# Mutating a nanobody against a Burkholderia RelE/ParE family toxin

The target was a type II toxin-antitoxin system RelE/ParE family toxin from Burkholderia.

Target sequence: MRTVAYEIHFFSEQVEAGVFALPKTLTARFFAIADRMEQYGPNLGEPHTRPMGDGLYEMRLKGLEGIARVFYCAAVDRRIVMLHCFVKKTQKTPRKELETARRRLKEIRYGNL

Starting nanobody sequence: EVQLVESGGGLVQAGGSLRLFCAASGFTVSSALVAWLRQAPGKRREWVALIIPRDVTLYAKSVKDRFTISRDNAKNTVSLQMNSLKPEDTAIYFCAKRIPGRLFKFDSWGQGTQVTVSS

Predicted structure:
């Protein structure tokens, strides 16, 4: 019997809808990486994921349509929570995307986890 | 009421092909994530193919390049073309709709369809 080490959750329905609305190859990449995260945990390592400090992680999606990033965290009971998703238009992550993810991380930690 | 009815299973020799069908009612297949799952004797039920809105598809490593999931929106059906079948593909195959919650959470309402691949 396969042991499921982690479960992938979404911060909100809006975050879930955003992931499903990604361009096609980025969506496919997301599901492939998320399947591995269920088996191996939140930190799959470069080039797919990296820790961002303070319990925040970044998933990197690359495909035919461009690049997207998904910020996420580990939570209690081996949950991995997708916090924020955006399509990258420049090499730098806009500050507001990171701030959104950090605010939602705080809500997970100090709210009803 | 949501219903998913599987058909098309049978006995086939290794290397052969089968096509499974999933007839859906109570929801529109084009707006949902629909999966084929399988359960081999003594094993957990596992997904093997997914189709997502806008025809995004994903396959388990064990079936990639051999299985093709597709959707017929006019008939509200999902199908699974299985080629180059191997004895390890022997299982009951279920059609399932993703439900909200964790990413890989599915409901399966049918009895499934048996696929048996002989050596």
């Amino acid at each position: 019997m396969r042991t499921v080490a982690y479960e992938i959750h979404f911060f909100s329905e809006q975050v879930e809808a955003g992931v499903f609305a990604l361009p096609k190859t980025l969506t496919a990449r997301f599901f492939a990486i998320a399947d591995r995260m269920e088996q191996y945990g939140p930190n799959l390592g470069e080039p797919h994921t990296r820790p961002m400090g303070d319990g925040l992680y970044e998933m990197r999606l690359k495909g035919l349509e461009g690049i997207a990033r998904v910020f996420y965290c580990a939570a209690v009971d081996r949950r991995i929570v997708m916090l924020h998703c955006f399509v990258k238009k420049t090499q730098k992550t806009p500050r507001k995307e990171l701030e959104t993810a950090r605010r939602r991380l705080k809500e997970i930690r100090y709210g009803n986890l | 009421e949501v219903q998913l009815v599987e058909s098309g299973g049978g006995l086939v020799q290794a290397g052969g092909s089968l096509r499974l069908f999933c007839a859906a009612s109570g929801f529109t297949v084009s707006s949902a994530l629909v999966a084929w799952l399988r359960q081999a004797p003594g094993k957990r039920r596992e997904w093997v193919a997914l189709i997502i809105p806008r025809d995004v598809t994903l396959y388990a490593k064990s079936v990639k390049d051999r299985f093709t999931i597709s959707r017929d929106n006019a008939k509200n059906t999902v199908s699974l073309q299985m080629n180059s079948l191997k004895p390890e593909d022997t299982a009951i195959y279920f059609c399932a709709k993703r439900i909200p919650g964790r990413l890989f959470k599915f409901d399966s309402w049918g009895q499934g369809t048996q696929v048996t691949v002989s050596s």

All structures and effects on binding were computed rather than measured by experiment.

## The CDR3 and CDR2 loops

The first design changed binder glycine 101 to alanine in CDR3, and its predicted binding was judged worse than that of the starting nanobody, which remained the reference. Gly101 had only grazed target Ile8 and Phe10. Alanine made backbone hydrogen bonds to target Phe10 and Glu16, while binder Leu58 lost contact with target Ala32. These contacts did not clearly explain the decline.

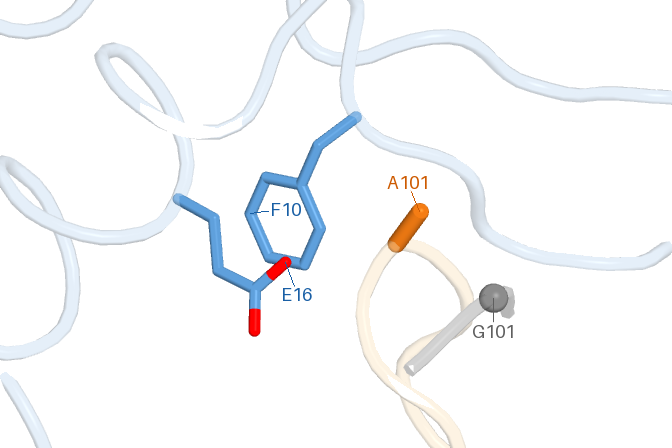
Glycine 101 to alanine, with the old residue in gray, the new side chain in orange, and target Phe10 and Glu16 in blue. Here and below, any dashes link polar atoms that lie close in one sampled model; the discussion ignores those that don't recur across predictions.

Mutating arginine 54 to isoleucine in CDR2 decreased the binder's predicted affinity. Arginine had hydrogen-bonded to the target backbone at Phe20 and Leu22 and rested against Ala21. Isoleucine touched only target Lys24, and its inability to donate side-chain hydrogen bonds probably contributed to the loss.

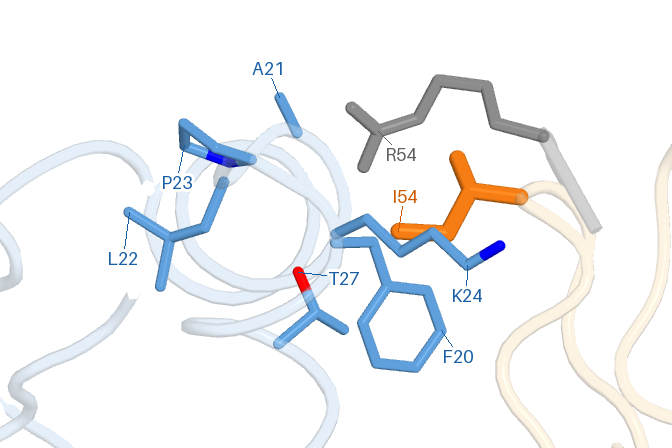
Arginine 54 to isoleucine, beside target Phe20, Ala21, Leu22 and Lys24.

When the mutation of leucine 103 to glutamine was applied to CDR3, predicted binding went down sharply. Leucine had paired its backbone with target Ile8 and nestled among Ile8, Phe10, Phe20, Phe30 and Phe31. The variant could not be placed reliably on the target, so its contacts were unknown, but a polar amide would plausibly suit this hydrophobic pocket poorly.

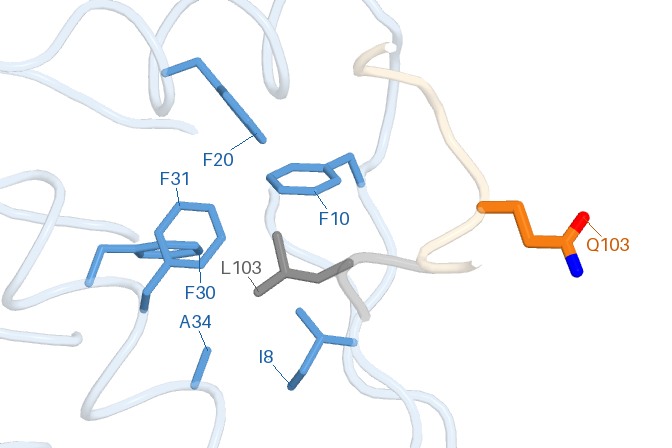
Leucine 103 to glutamine, laid onto the earlier design's pose among target Ile8, Phe10, Phe20, Phe30 and Phe31.

Set against the reference, the design changing binder glycine 101 to leucine was predicted to bind tighter. Leucine made the same backbone hydrogen bonds as alanine but also reached target Ser12, Glu13 and Glu16. That added packing may explain the difference, and it apparently outweighed contacts lost by binder Leu33, Trp47 and Val56. This design became the reference.

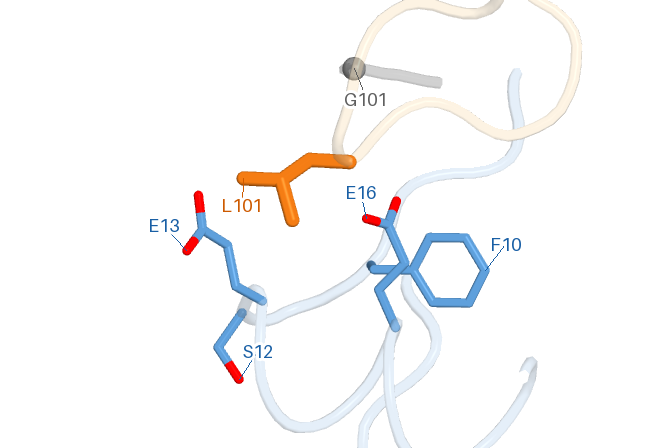
Glycine 101 to leucine, beside target Phe10, Ser12, Glu13 and Glu16.

## CDR3 at the aromatic pocket and its rim

Benchmarked against the new reference, the design changing binder leucine 103 to phenylalanine ranked far lower for predicted binding. The backbone bond to target Ile8 survived, but the ring traded Phe10 and Phe20 for Ala34 and Glu38, and binder Phe104 lost target Ala34. The ring seemed to lean toward the helix, leaving part of the pocket unfilled.

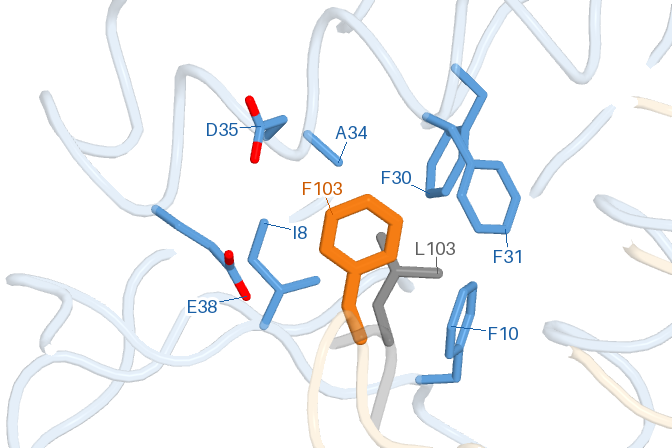
Leucine 103 to phenylalanine, with target Ile8, Phe10, Phe31, Ala34 and Glu38.

Following mutation of binder leucine 103 to tyrosine, predicted binding was greatly reduced. Tyrosine likewise left target Phe10 and Phe20, and binder Phe104 lost target Ala34 and Asp35. A new hydrogen bond to the backbone of target Phe31 apparently could not compensate for the altered fit.

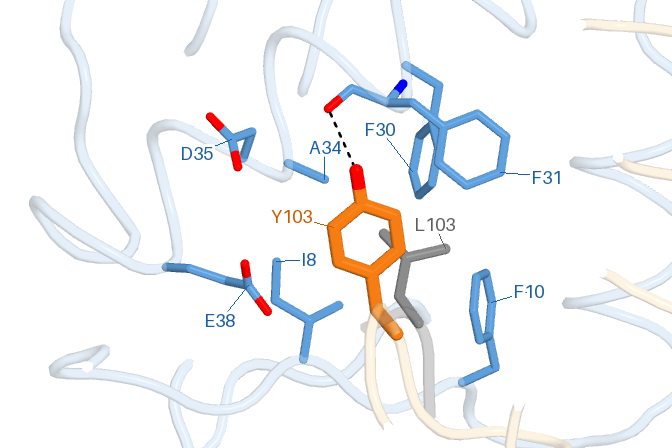
Leucine 103 to tyrosine, with target Phe10, Phe31, Ala34, Asp35 and Glu38.

The next design changed phenylalanine 104 to tryptophan in CDR3, and its predicted binding was judged worse. Phenylalanine had lain along the target helix against Phe31, Ala34, Asp35 and Glu38. Tryptophan kept all but Ala34, suggesting that the larger ring sat less snugly.

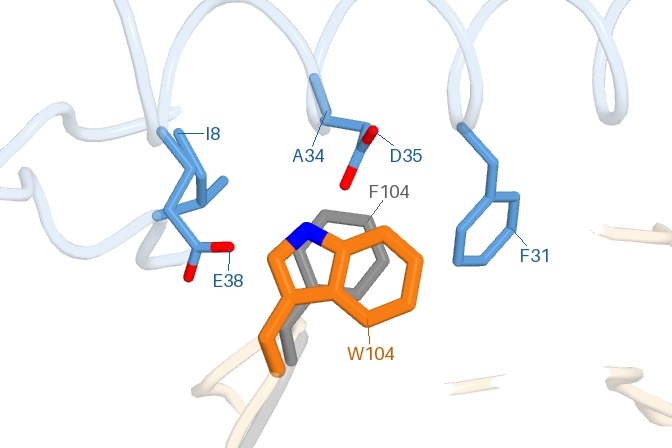
Phenylalanine 104 to tryptophan, with target Ile8, Phe31, Ala34, Asp35 and Glu38.

Mutating phenylalanine 104 to histidine strongly decreased the binder's predicted affinity. Histidine touched and hydrogen-bonded to target Glu38 but gave up Phe31, Ala34 and Asp35. Despite the nearby acidic residues, this site seemed to need broad nonpolar contact more than a polar partner.

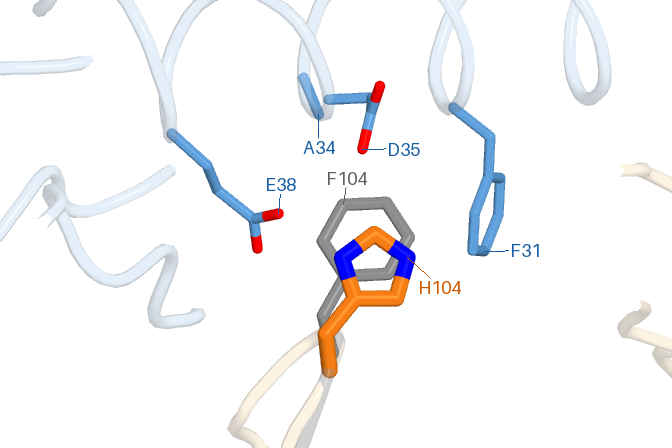
Phenylalanine 104 to histidine, beside target Phe31, Ala34, Asp35 and Glu38.

When the mutation of phenylalanine 104 to asparagine was applied to the binder, computed binding fell steeply. Like histidine, the small amide engaged only target Glu38, again suggesting that a hydrogen bond there was a poor exchange for the phenyl ring's packing. The reference kept Leu103 and Phe104.

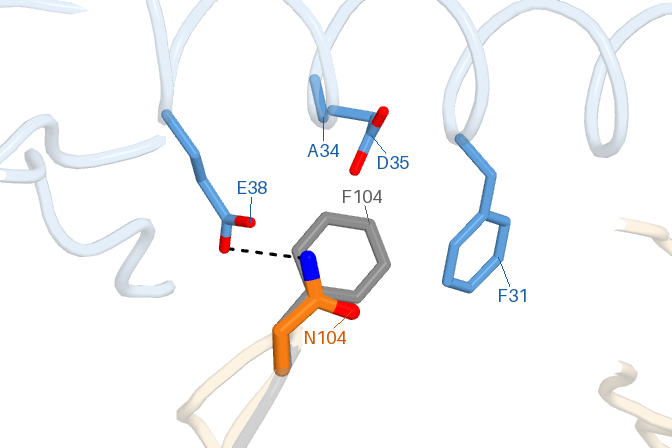
Phenylalanine 104 to asparagine, beside target Phe31, Ala34, Asp35 and Glu38.

## Around the target's Phe31 helix

Set against the reference, a design combining alanine 32 to histidine in CDR1 with leucine 58 to tyrosine in CDR2 was predicted to bind tighter. Binder Leu58 had touched only target Phe31, whereas tyrosine covered target Phe31, Ala32 and Asp35 and hydrogen-bonded to Asp35. Elsewhere, binder Ile52, Val56 and Phe104 gained contacts with target Phe20, Thr27 and Ile8, respectively.

A ring tipped with a hydroxyl plausibly suited this partly hydrophobic, partly acidic surface, while binder position 32 made no consistent target contact before or after. Neither mutation was tried alone, however, so their contributions could not be separated. Both entered the reference.

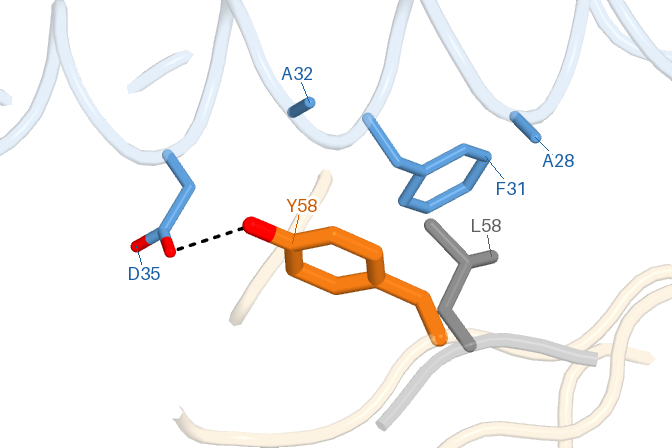
Leucine 58 to tyrosine, with target Ala28, Phe31, Ala32 and Asp35.

Benchmarked against that reference, the design changing binder phenylalanine 104 to methionine ranked lower for predicted binding. Methionine retained target Glu38 but lost Ile8, Phe31, Ala34 and Asp35, and binder Tyr58 also let go of Asp35. A flexible hydrophobic chain seemed unable to replace the flat ring.

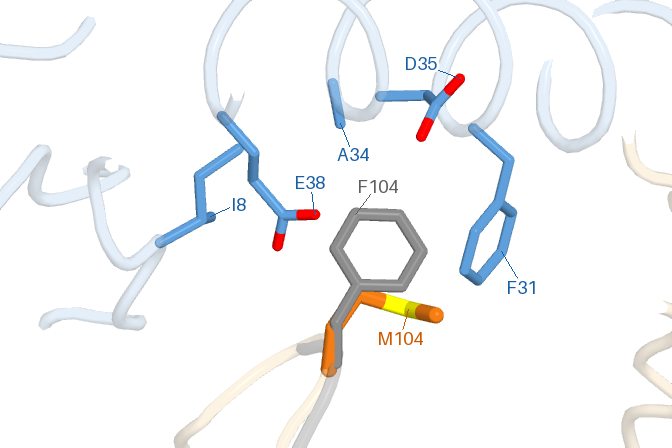
Phenylalanine 104 to methionine, with target Ile8, Phe31, Ala34, Asp35 and Glu38.

Following mutation of binder leucine 103 to tryptophan and phenylalanine 104 to isoleucine, predicted binding was greatly reduced. Tryptophan kept leucine's pocket contacts and added target Ala34, but isoleucine merely brushed Phe31. Binder Arg54 also lost its hydrogen bonds to target Phe20 and Leu22. Crowding in the pocket, lost helix packing or both could have been responsible.

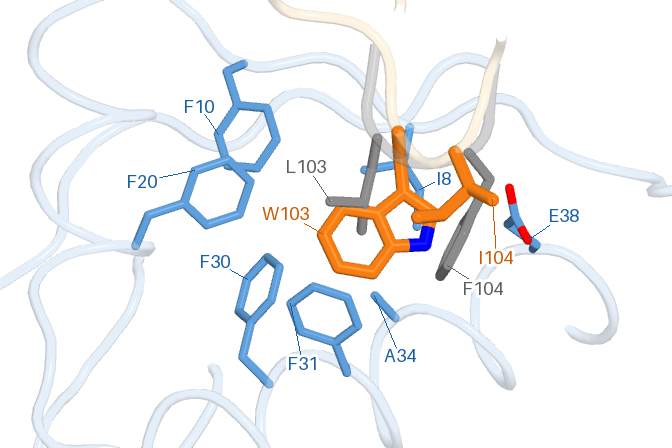
Leucine 103 to tryptophan and phenylalanine 104 to isoleucine, with target Ile8, Phe20, Phe31, Ala34 and Glu38.

Another design paired tyrosine 58 to arginine in CDR2 with lysine 105 to asparagine in CDR3, and its predicted binding was judged far worse. Arginine stayed against target Phe31 and Ala32 but, despite its positive charge, did not engage Asp35. Asparagine gave up lysine's salt bridge to target Glu7, and binder Arg102 lost its bridge there too. The polar losses at either site may have mattered.

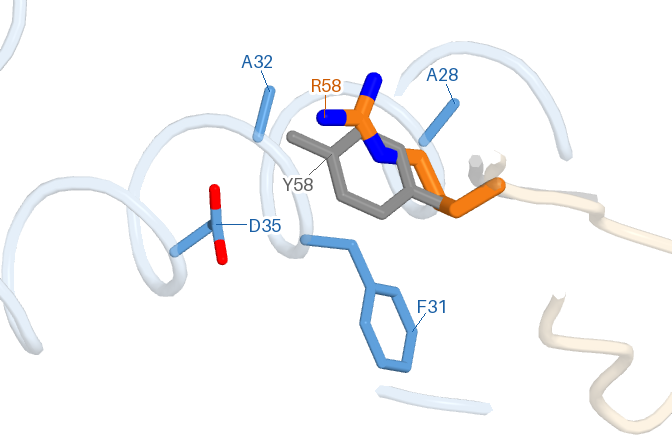
Tyrosine 58 to arginine, with target Ala28, Phe31, Ala32 and Asp35.

## CDR1 and the span of CDR3

Mutating valine 34 to threonine in CDR1 left the binder's predicted affinity about the same. Neither of these similarly shaped residues made lasting contact with the target, which may explain the result, although binder Arg54 lost its hydrogen bond to target Phe20. The reference kept valine.

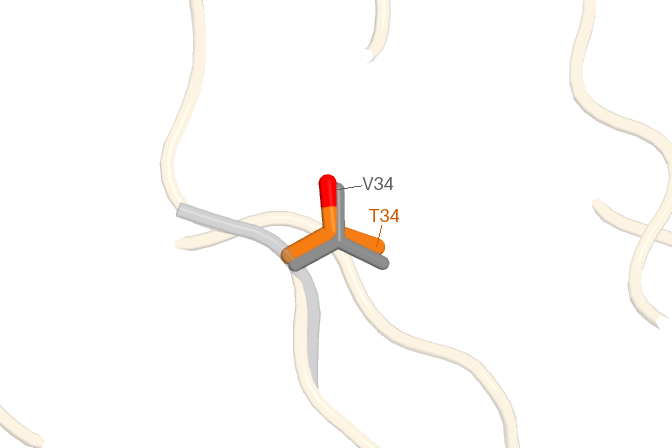
Valine 34 to threonine, with no target residue near enough to be drawn.

When the mutation of arginine 98 to glutamine was applied to CDR3, predicted binding went up. Arginine had formed a salt bridge with target Glu16 and leaned on Phe20. Glutamine held Glu16 through a hydrogen bond, while binder Leu33 gained contact with Phe20 and binder Arg54 lost its bond to it. The shorter, neutral side chain may have fitted more easily, though the contacts did not settle the cause. This design became the reference.

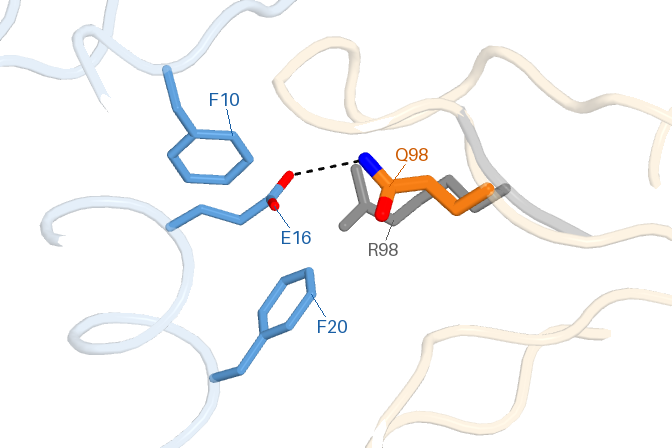
Arginine 98 to glutamine, with target Phe10, Glu16 and Phe20.

Set against this reference, a design combining binder leucine 103 to tryptophan with lysine 105 to asparagine was predicted to bind far more weakly. Tryptophan again kept the pocket contacts and added target Ala34, while asparagine lost the salt bridge to target Glu7. Binder Leu33 and Trp47 also parted from target Phe31 and Asp35, respectively. Extra bulk and lost charge pairing were both plausible causes, and neither mutation was kept.

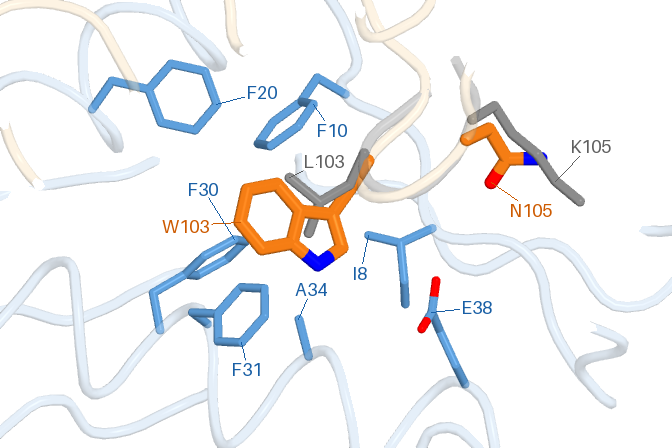
Leucine 103 to tryptophan and lysine 105 to asparagine, with target Ile8, Phe20, Phe31, Ala34 and Glu38.

## The whole interface

The best design carried alanine 32 to histidine, leucine 58 to tyrosine, arginine 98 to glutamine and glycine 101 to leucine. It was predicted to bind far better than the starting nanobody, and its interface was modelled with confidence.

Final nanobody sequence: EVQLVESGGGLVQAGGSLRLFCAASGFTVSSHLVAWLRQAPGKRREWVALIIPRDVTYYAKSVKDRFTISRDNAKNTVSLQMNSLKPEDTAIYFCAKQIPLRLFKFDSWGQGTQVTVSS

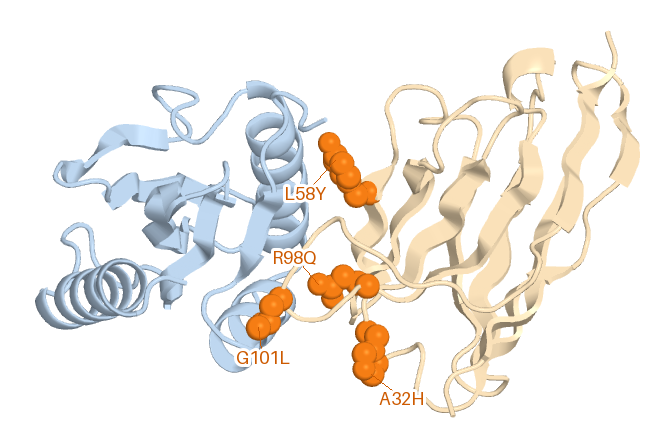
The final complex, with the target in pale blue, the binder in pale orange and the side chains that differ from the start as orange spheres.

The predictions favored a binder anchored by Leu103 in the target's aromatic pocket and Phe104 along the adjoining helix, with the CDR3 backbone bonded to target Ile8 and Phe10. At binder position 101 they preferred leucine, long enough to reach target Ser12 and Glu13, and at 98 a neutral glutamine facing target Glu16. Binder Tyr58, favored together with His32, offered both packing and a hydrogen bond to target Asp35. The best design also retained Arg54 as a hydrogen-bond donor to the target backbone, and the positive Arg102 and Lys105 beside target Glu7.

The predictions argued against glutamine or aromatic rings at binder position 103, polar, aliphatic or bulkier replacements at 104, alanine at 101 and isoleucine at 54. Removing the charge at 105 also looked risky, although that change, like tryptophan at 103 and isoleucine at 104, appeared only in paired mutations. At the hydrophobic anchors, a close fit appeared to matter more than added size or an extra hydrogen bond.